Antibody replacements against a DUF6314 protein

The surface this antibody covers is a stretch of beta strands and adjoining loops on the DUF6314 domain-containing protein of Limosilactobacillus fermentum. It mixes aromatic and aliphatic side chains with charges of both signs.

Target sequence: MKLYDYFLGDWQLTGTSRILTGHATTMHGTWRFSPLSPDSLLLTENGEMIMGKTAAPLSFWREYRYQFAGDRVLVYFHDQPSGNYELYQAYRLDENGHLLVPDNTYLCALDTYDARFELDNAHFAQHTWVNGPQKDYRLDKELQRI

Starting antibody Fv: VH: QVQLQESGPGLVKPSETLSLTCTVSGFSIRRNYWHWVRQAPGKGLEWLGVIIGISLPYYNTPFTSRLTISVDTSKNQFSLKLSSVTAADTAVYYCARLLDDALDHWGQGTLVTVSS VL: EIVLTQSPDFQSVTPKEKVTITCRASQSPGTNLHWYQQKPDQSPKLLIKHATTLESGIPSRFSGSGSGTDFTLTINSLEAEDAATYYCQQELFDLVTFGQGTKLEIK

Folding the sequences together gives this model.
Amino acid sequence: MKLYDYFLGDWQLTGTSRILTGHATTMHGTWRFSPLSPDSLLLTENGEMIMGKTAAPLSFWREYRYQFAGDRVLVYFHDQPSGNYELYQAYRLDENGHLLVPDNTYLCALDTYDARFELDNAHFAQHTWVNGPQKDYRLDKELQRI
Amino acid sequence: QVQLQESGPGLVKPSETLSLTCTVSGFSIRRNYWHWVRQAPGKGLEWLGVIIGISLPYYNTPFTSRLTISVDTSKNQFSLKLSSVTAADTAVYYCARLLDDALDHWGQGTLVTVSS
Amino acid sequence: EIVLTQSPDFQSVTPKEKVTITCRASQSPGTNLHWYQQKPDQSPKLLIKHATTLESGIPSRFSGSGSGTDFTLTINSLEAEDAATYYCQQELFDLVTFGQGTKLEIK
């Protein structure tokens, strides 16, 4: 499986998050992977997050650069206006071709961000653990090819 | 000691873009949480958004179509751009650092007036 | 949406009185609830973090309490310099919400 070709294109996002106090959110949106270079894709994430049953949606938008090298994916923060980027996490495909397992965690202030992917044919999941002195929650995203 | 200082024009015309910069001293801008908060005259604090690291912004819902927060690591600065301003955007604008989920350091604030 | 509701909006106070200000969250923040003081023409200043922890350099007459959705800031034996507006703040999933503020004025 060529990971570049696997990710390329549009994906429908659904997801949830949950913390120790029982708060949960749901989210929906899109992930668009578009070509940046022969070995990299720009991910554009657009979506809405809903906190509780009657809350107004909170919109979000994010960009990442996915750099591909064989069985590895390096994910960078990408801020297009400044041209700056910084490594978020690097991943390696497991022996069976079903998991992208992180090589590192991302530390922001006192909090760690740690993600992994579960790959299927036209669907993948991304699971992120955010852990710190006052943070202990999971983000669970499901991506379905459009 | 961590210090934050807002800078930018104090007067902006309606329909134009409000642009502010926060200069961070005594601490690296990388791998941190950086916030913008504003306060209209006589009103309470209104959270505008955060940038996580150098490019993971979250914006408060009313501002998602008009607000951009960005980082310049070479200058140890982060910036706010708010497009299509009206008189309702007249406020004191603060930058702040979040550590351990609290906003522990604030800039001194800069008044931006939107007027013709 | 998370809403923080403070009470009262305004209170006229006399030095040496005990003053209480409340903050009610529409959804529990656990202990991730913070209090700020803002004097006229100044930026906000962190007083209390995580509901009960006094920030370094803050006088011991300030205290925080509460759990669930109900939180309280207490000023034991008010001093004239405590005339200010007080805000509670919650952080959840990297999003910040402020209460509407409580203004204390000296009689």
């Amino acid at each position: 499986m060529k990971l570049y070709d696997y990710f390329l294109g549009d994906w429908q996002l659904t997801g949830t998050s949950r913390i120790l106090t029982g708060h949960a959110t749901t989210m929906h949106g899109t992930w668009r992977f578009s070509p940046l270079s022969p070995d990299s894709l720009l991910l554009t994430e657009n979506g809405e997050m809903i906190m509780g049953k009657t809350a107004a949606p909170l919109s979000f938008w994010r960009e990442y650069r996915y750099q591909f090298a064989g069985d590895r994916v390096l994910v960078y923060f990408h801020d297009q206006p400044s041209g700056n980027y910084e490594l978020y996490q690097a991943y390696r495909l497991d022996e069976n071709g079903h998991l992208l397992v992180p090589d590192n965690t991302y530390l922001c202030a006192l909090d760690t961000y740690d993600a992994r992917f579960e790959l299927d044919n036209a669907h993948f999941a991304q699971h992120t653990w955010v852990n710190g002195p006052q943070k202990d929650y999971r983000l669970d995203k499901e991506l379905q090819r459009i | 000691q961590v210090q934050l200082q807002e800078s930018g024009p104090g007067l902006v015309k309606p329909s134009e873009t409000l642009s502010l910069t926060c200069t961070v001293s005594g601490f690296s801008i990388r791998r941190n949480y950086w916030h913008w908060v504003r306060q209209a005259p006589g009103k309470g604090l209104e959270w505008l958004g955060v940038i996580i690291g150098i490019s993971l912004p979250y914006y408060n819902t009313p501002f998602t179509s008009r607000l951009t927060i960005s980082v310049d690591t070479s200058k140890n600065q982060f910036s706010l751009k708010l497009s299509s301003v009206t008189a309702a955007d007249t406020a004191v604008y603060y930058c702040a650092r979040l550590l351990d989920d609290a906003l522990d350091h604030w800039g001194q604030g800069t008044l931006v007036t939107v007027s013709s | 949406e998370i809403v923080l509701t403070q009470s009262p909006d305004f209170q006229s106070v006399t030095p040496k009185e005990k003053v209480t200000i409340t903050c009610r969250a529409s959804q529990s923040p656990g202990t991730n609830l913070h209090w700020y003081q803002q004097k006229p023409d100044q930026s906000p200043k962190l007083l209390i973090k995580h509901a009960t922890t006094l920030e370094s350099g803050i006088p011991s007459r300030f205290s925080g309490s509460g759990s669930g959705t109900d939180f309280t800031l207490t000023i034991n034996s008010l001093e004239a310099e405590d005339a200010a507006t007080y805000y509670c703040q919650q952080e959840l999933f990297d999003l910040v919400t402020f209460g509407q503020g409580t203004k204390l004025e000296i009689k």

Antibody residues are marked heavy or light and numbered sequentially along each chain, not by an antibody scheme. All structures and binding changes are computed, not measured, and reflect how a prediction model rates each variant's interface. Each step modifies the running best.

Q: Heavy Tyr33 lies against target Cys108 and Ala109 and hydrogen-bonds to target Asp111 and Tyr113. What does heavy Y33N do?

A: Predicted affinity is far lower, and the starting design remains the running best. The model cannot place this variant reliably, so there are no new contacts to read. Asparagine may suit this site poorly, but that need not mean only tyrosine fits.

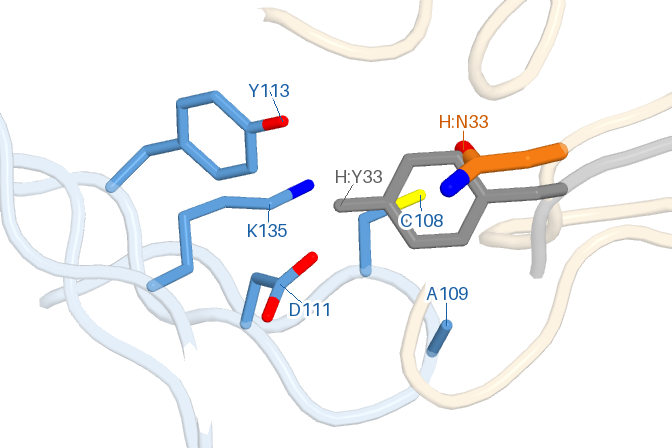
Heavy Y33N near target Cys108, Asp111 and Tyr113, with the old side chain gray, the new one orange and target residues blue. In every panel, a dashed line is a polar contact in that particular model; the text goes by what most predictions agree on, which may be fewer bonds.

Q: Heavy Pro57 only grazes target Trp61 and Arg62. How does heavy P57R fare?

A: It comes out ahead in the prediction and is kept. Heavy Arg57 rests against target Trp61, and their backbones hydrogen-bond, as do those of heavy Tyr59 and target Ser59. Proline lacks a backbone NH, so replacing it probably helps this segment pair with the target strand. The new charge has no evident partner.

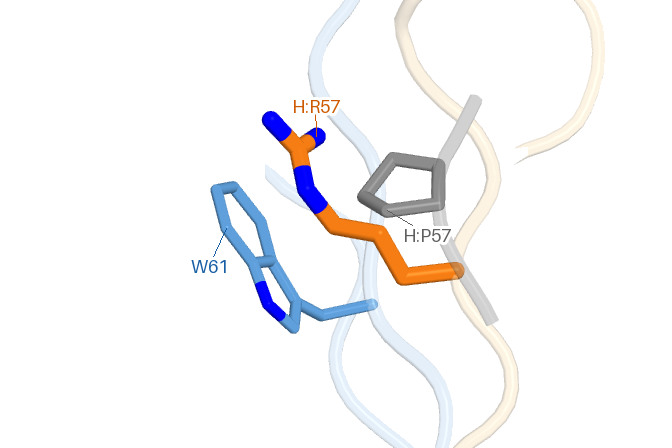
Heavy P57R beside target Trp61.

Q: Light Glu91 forms a salt bridge with target Lys135. What follows from light E91G?

A: The variant is a better predicted binder and becomes the running best. Glycine makes no lasting target contact, but heavy Asp101 no longer sits close to the like-charged target Asp111. Relief of acidic crowding may outweigh the lost bridge.

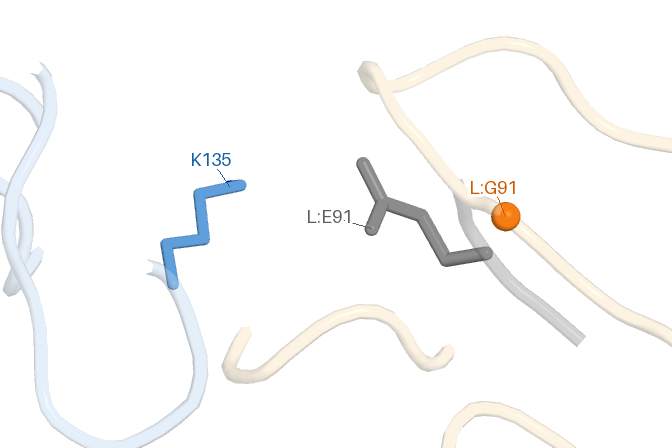
Light E91G beside target Lys135.

Q: Heavy Ser55 touches target Phe77 and hydrogen-bonds to the backbone of target Glu63, while heavy Tyr59 pairs with target Ser59. What about heavy S55T/Y59L?

A: The pair scores above the running best, and both replacements carry forward. Both hydrogen bonds persist, and heavy Thr55 adds contact with target Arg62 and Tyr64. Its extra methyl group plausibly improves the fit, though neither replacement is tested alone.

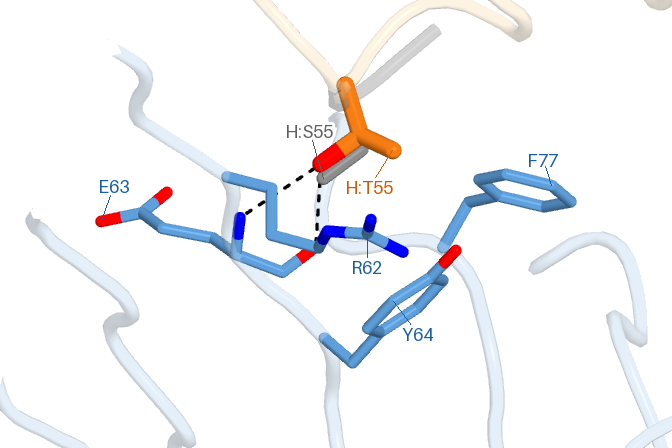
Heavy S55T among target Arg62, Glu63, Tyr64 and Phe77.

Q: Heavy Leu56 leans on target Arg62. How does heavy L56V compare?

A: It is predicted to bind more weakly, so leucine stays. Valine still reaches target Arg62, but heavy Thr55 loses its packing against target Arg62 and Tyr64. The side chain's shape here may determine how well its neighbour sits.

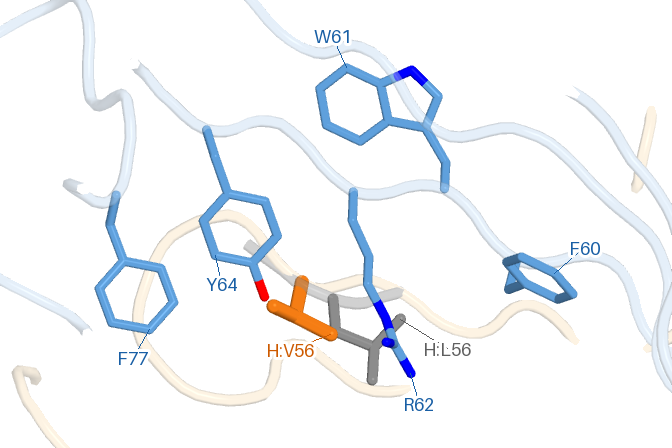
Heavy L56V near target Phe60, Arg62 and Tyr64.

Q: Heavy Leu56 contacts target Arg62, and light Phe93 nestles among target residues including Ile19, Met51 and Tyr137. What happens with heavy L56P/light F93Y?

A: This variant falls far behind in the prediction and is dropped. Light Tyr93 hydrogen-bonds to the backbone of target His23 but no longer packs against target Arg18 or Ala24. Heavy Pro56 still touches target Arg62, while heavy Thr55 loses that contact and heavy Arg30 loses a salt bridge to target Asp79. Proline's constrained backbone, the added hydroxyl or both could be responsible.

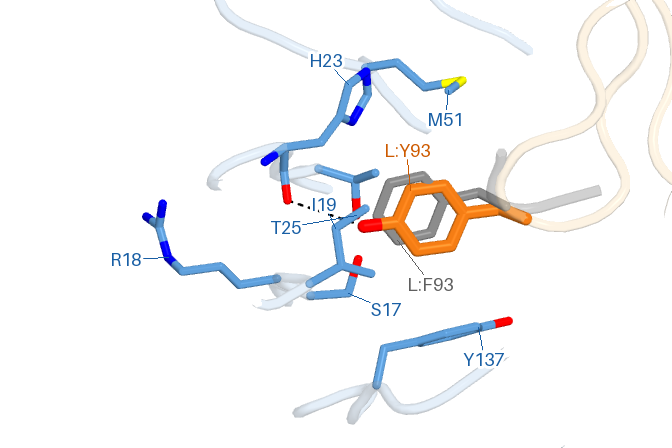
Light F93Y among target Ile19, His23, Met51 and Tyr137.

Q: Heavy Gly53 makes only glancing contact with target Phe77, Tyr106 and Cys108. What is the effect of heavy G53A?

A: Predicted affinity is higher, and alanine joins the running best. It settles against target Phe77. A methyl group probably fills a small gap beside the ring, and may also steady the loop.

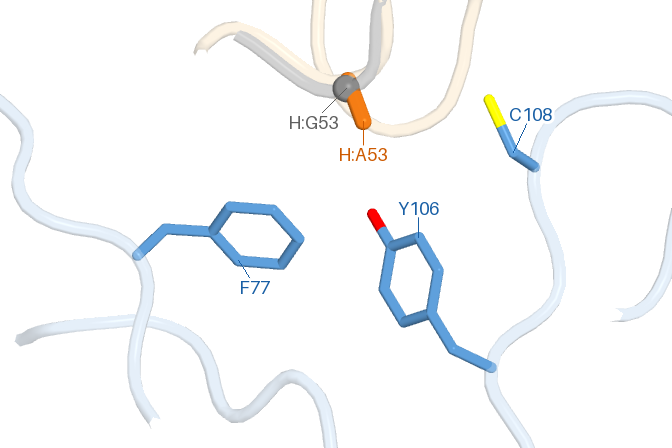
Heavy G53A near target Phe77, Tyr106 and Cys108.

Q: Heavy Leu99 rests on target Leu110. Does heavy L99M change anything?

A: The prediction is about level, and leucine is retained. Methionine touches target Ala109 as well as Leu110, suggesting that either hydrophobic side chain serves and the extra reach adds little.

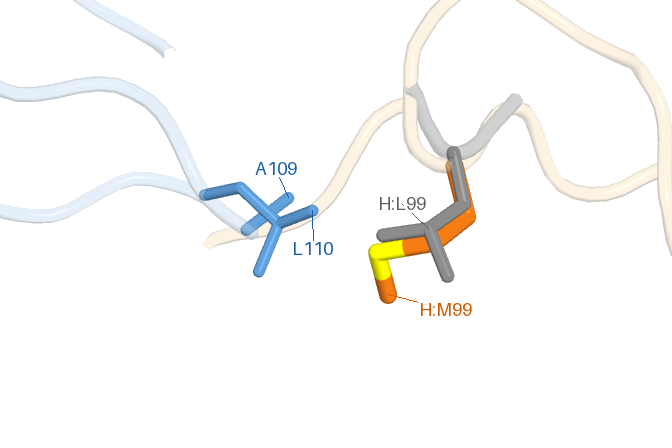
Heavy L99M beside target Ala109 and Leu110.

Q: Heavy Arg30 forms salt bridges with target Asp79 and Glu86, and heavy Tyr58 lies against target Met49 and Phe60. Where does heavy R30E/Y58W land?

A: It scores far below the running best and is set aside. Heavy Trp58 keeps the same partners, whereas heavy Glu30 loses both bridges and puts a negative charge near target Glu86. Charge reversal is the likelier cause, but the larger ring may contribute.

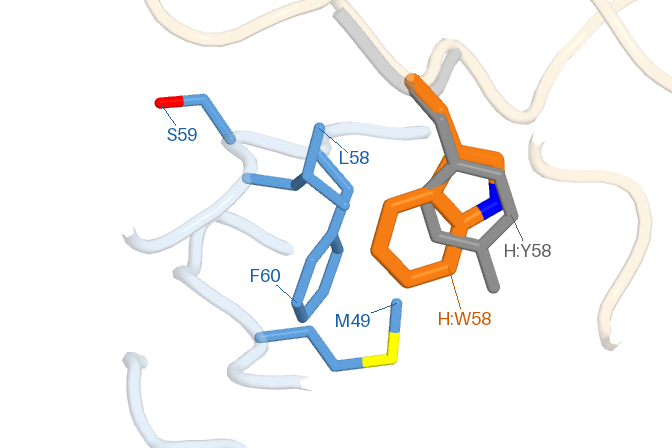
Heavy Y58W near target Met49 and Phe60.

Q: Heavy Leu56 now touches target Phe60 as well as Arg62. What does heavy L56W bring?

A: The result is a poorer predicted binder, so leucine remains. Tryptophan reaches target Phe77, Tyr88, Tyr106 and Tyr113 and hydrogen-bonds to target Tyr64. Yet, as with valine, heavy Thr55 loses its hold on target Arg62 and Tyr64. The added contacts apparently do not make up for disturbing the local fit.

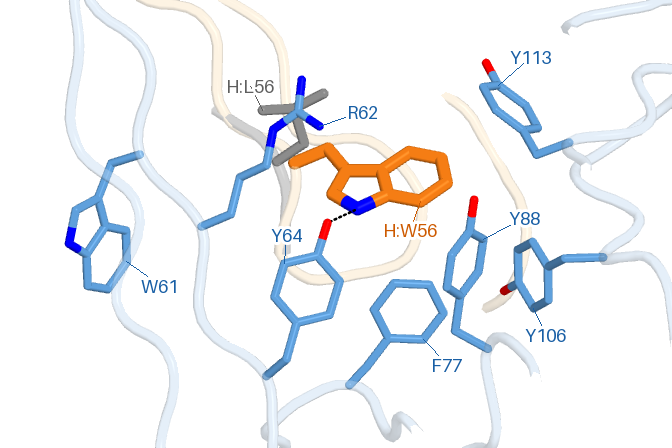
Heavy L56W among target Arg62, Tyr64, Phe77, Tyr88, Tyr106 and Tyr113.

Q: Heavy Arg31 forms a salt bridge with target Glu86, lies on target Tyr106 and hydrogen-bonds to the backbones of target Leu107 and Ala109. How does heavy R31M do?

A: It is predicted to bind much more weakly and is not kept. Of those contacts, only the backbone bond to target Ala109 survives, and heavy Arg30 and Thr73 also lose their bonds to target Asp79. Methionine is long but lacks the charged, hydrogen-donating tip that this site seems to need.

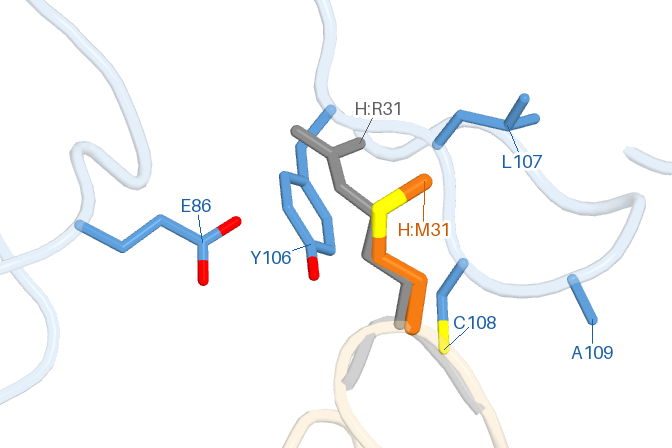
Heavy R31M near target Glu86, Tyr106, Leu107 and Ala109.

Q: Light Gln27 just brushes target His23. What comes of light Q27T?

A: Predicted affinity is essentially unchanged, and glutamine stays. Threonine sits against target His23, but this contact appears to count for little.

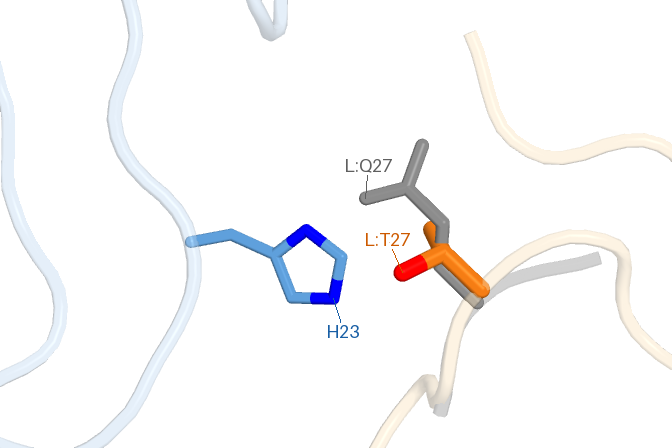
Light Q27T beside target His23.

Q: Heavy Ala53 and Ile54 both contact target Phe77, and the isoleucine also meets target Asp79. How does heavy A53P/I54L compare?

A: It comes out far behind in the prediction, and neither replacement is kept. Heavy Pro53 touches target Phe77 and Tyr106, but heavy Leu54 scarcely reaches the target. Proline may distort the loop, or leucine's different branching may loosen the fit; this step cannot separate the two.

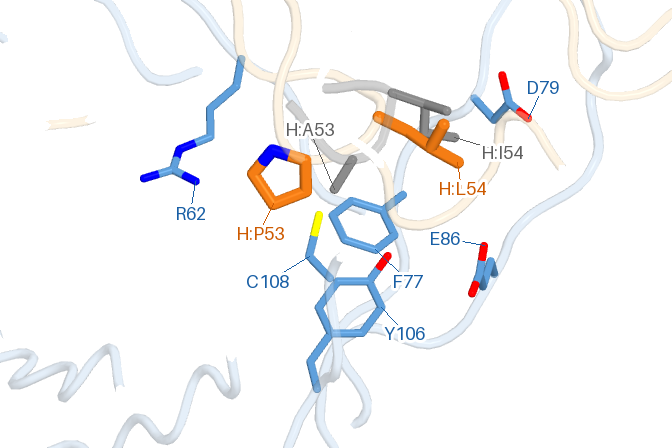
Heavy A53P/I54L near target Phe77, Asp79, Glu86 and Tyr106.

Q: Heavy Tyr33 now hydrogen-bonds to target Asp111, Tyr113 and Lys135, while heavy Asp101 skims target Gln134 and Lys135. What happens with heavy Y33T/D101N?

A: The pair scores about even with the running best, which stands. Heavy Thr33 has no stable target contact, and heavy Asn101 remains marginal. The contacts do not explain why losing tyrosine is tolerated here when heavy Y33N fares so poorly. Removing an acid may compensate, or the replacements kept since then may support the interface.

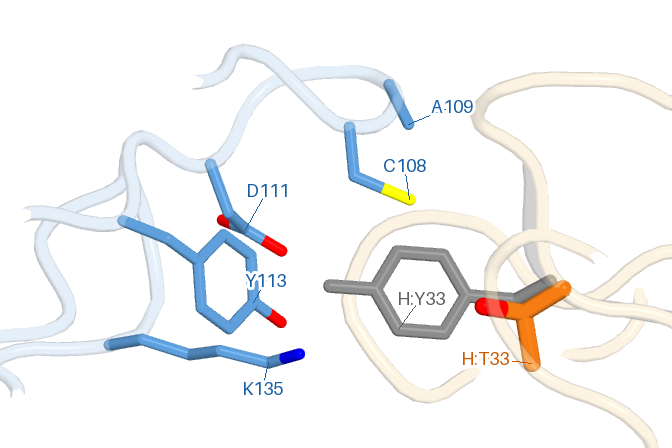
Heavy Y33T near target Asp111, Tyr113 and Lys135.

Q: Heavy Ile54 sits against target Phe77 and Asp79. What does heavy I54F do?

A: It gives a much poorer predicted binder, so isoleucine stays. Phenylalanine keeps both contacts and adds target Glu86, but heavy Arg30 loses its bridge to target Asp79, and heavy Arg31 its bond to the backbone of target Leu107. The bulky ring probably displaces these arginines.

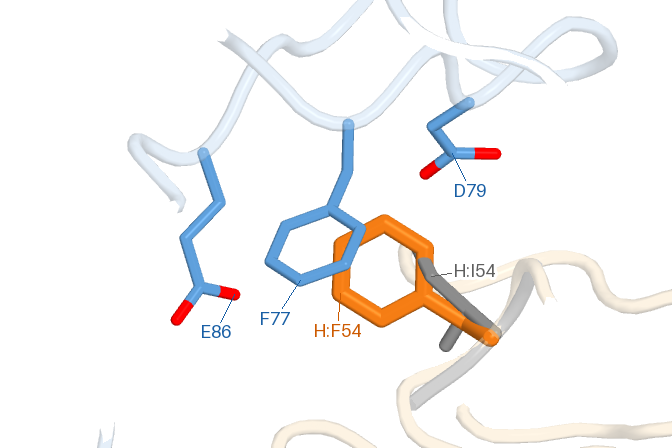
Heavy I54F beside target Phe77, Asp79 and Glu86.

The best design overall carries heavy G53A/S55T/P57R/Y59L and light E91G. It is predicted to bind far more tightly than the start, with a confidently modelled interface.

Final sequence: VH: QVQLQESGPGLVKPSETLSLTCTVSGFSIRRNYWHWVRQAPGKGLEWLGVIIAITLRYLNTPFTSRLTISVDTSKNQFSLKLSSVTAADTAVYYCARLLDDALDHWGQGTLVTVSS VL: EIVLTQSPDFQSVTPKEKVTITCRASQSPGTNLHWYQQKPDQSPKLLIKHATTLESGIPSRFSGSGSGTDFTLTINSLEAEDAATYYCQQGLFDLVTFGQGTKLEIK

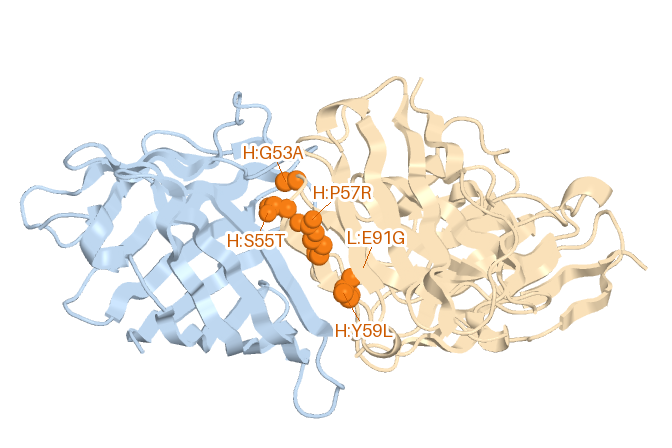
The final complex, with the target pale blue, the antibody pale orange and side chains that differ from the start as orange spheres.

The predictions favor a binder that meets target Asp79 and Glu86 with arginines at heavy 30 and 31, the evidence being more direct for 31. They also favor backbone pairing of heavy 57 and 59 with target Trp61 and Ser59. Around target Phe77 and Arg62, shape appears to matter more than bulk: the preferred set is a small alanine at heavy 53, isoleucine at 54, threonine at 55 and leucine at 56.

Light Phe93 covers the patch around target Ile19 and Met51, although its contribution is never isolated. Near target Lys135, glycine is preferred to glutamate at light 91, with light Asp94 still supplying a salt bridge. Tyrosine at heavy 33 is well connected, though replaceable in one combination, and heavy 99 and light 27 tolerate the alternatives tried.

The predictions argue against stripping positive charge from the arginine pair, asparagine at heavy 33, proline at heavy 57 and possibly at 53 and 56, and large rings at heavy 54 or 56, which gain contacts of their own while their neighbours lose some.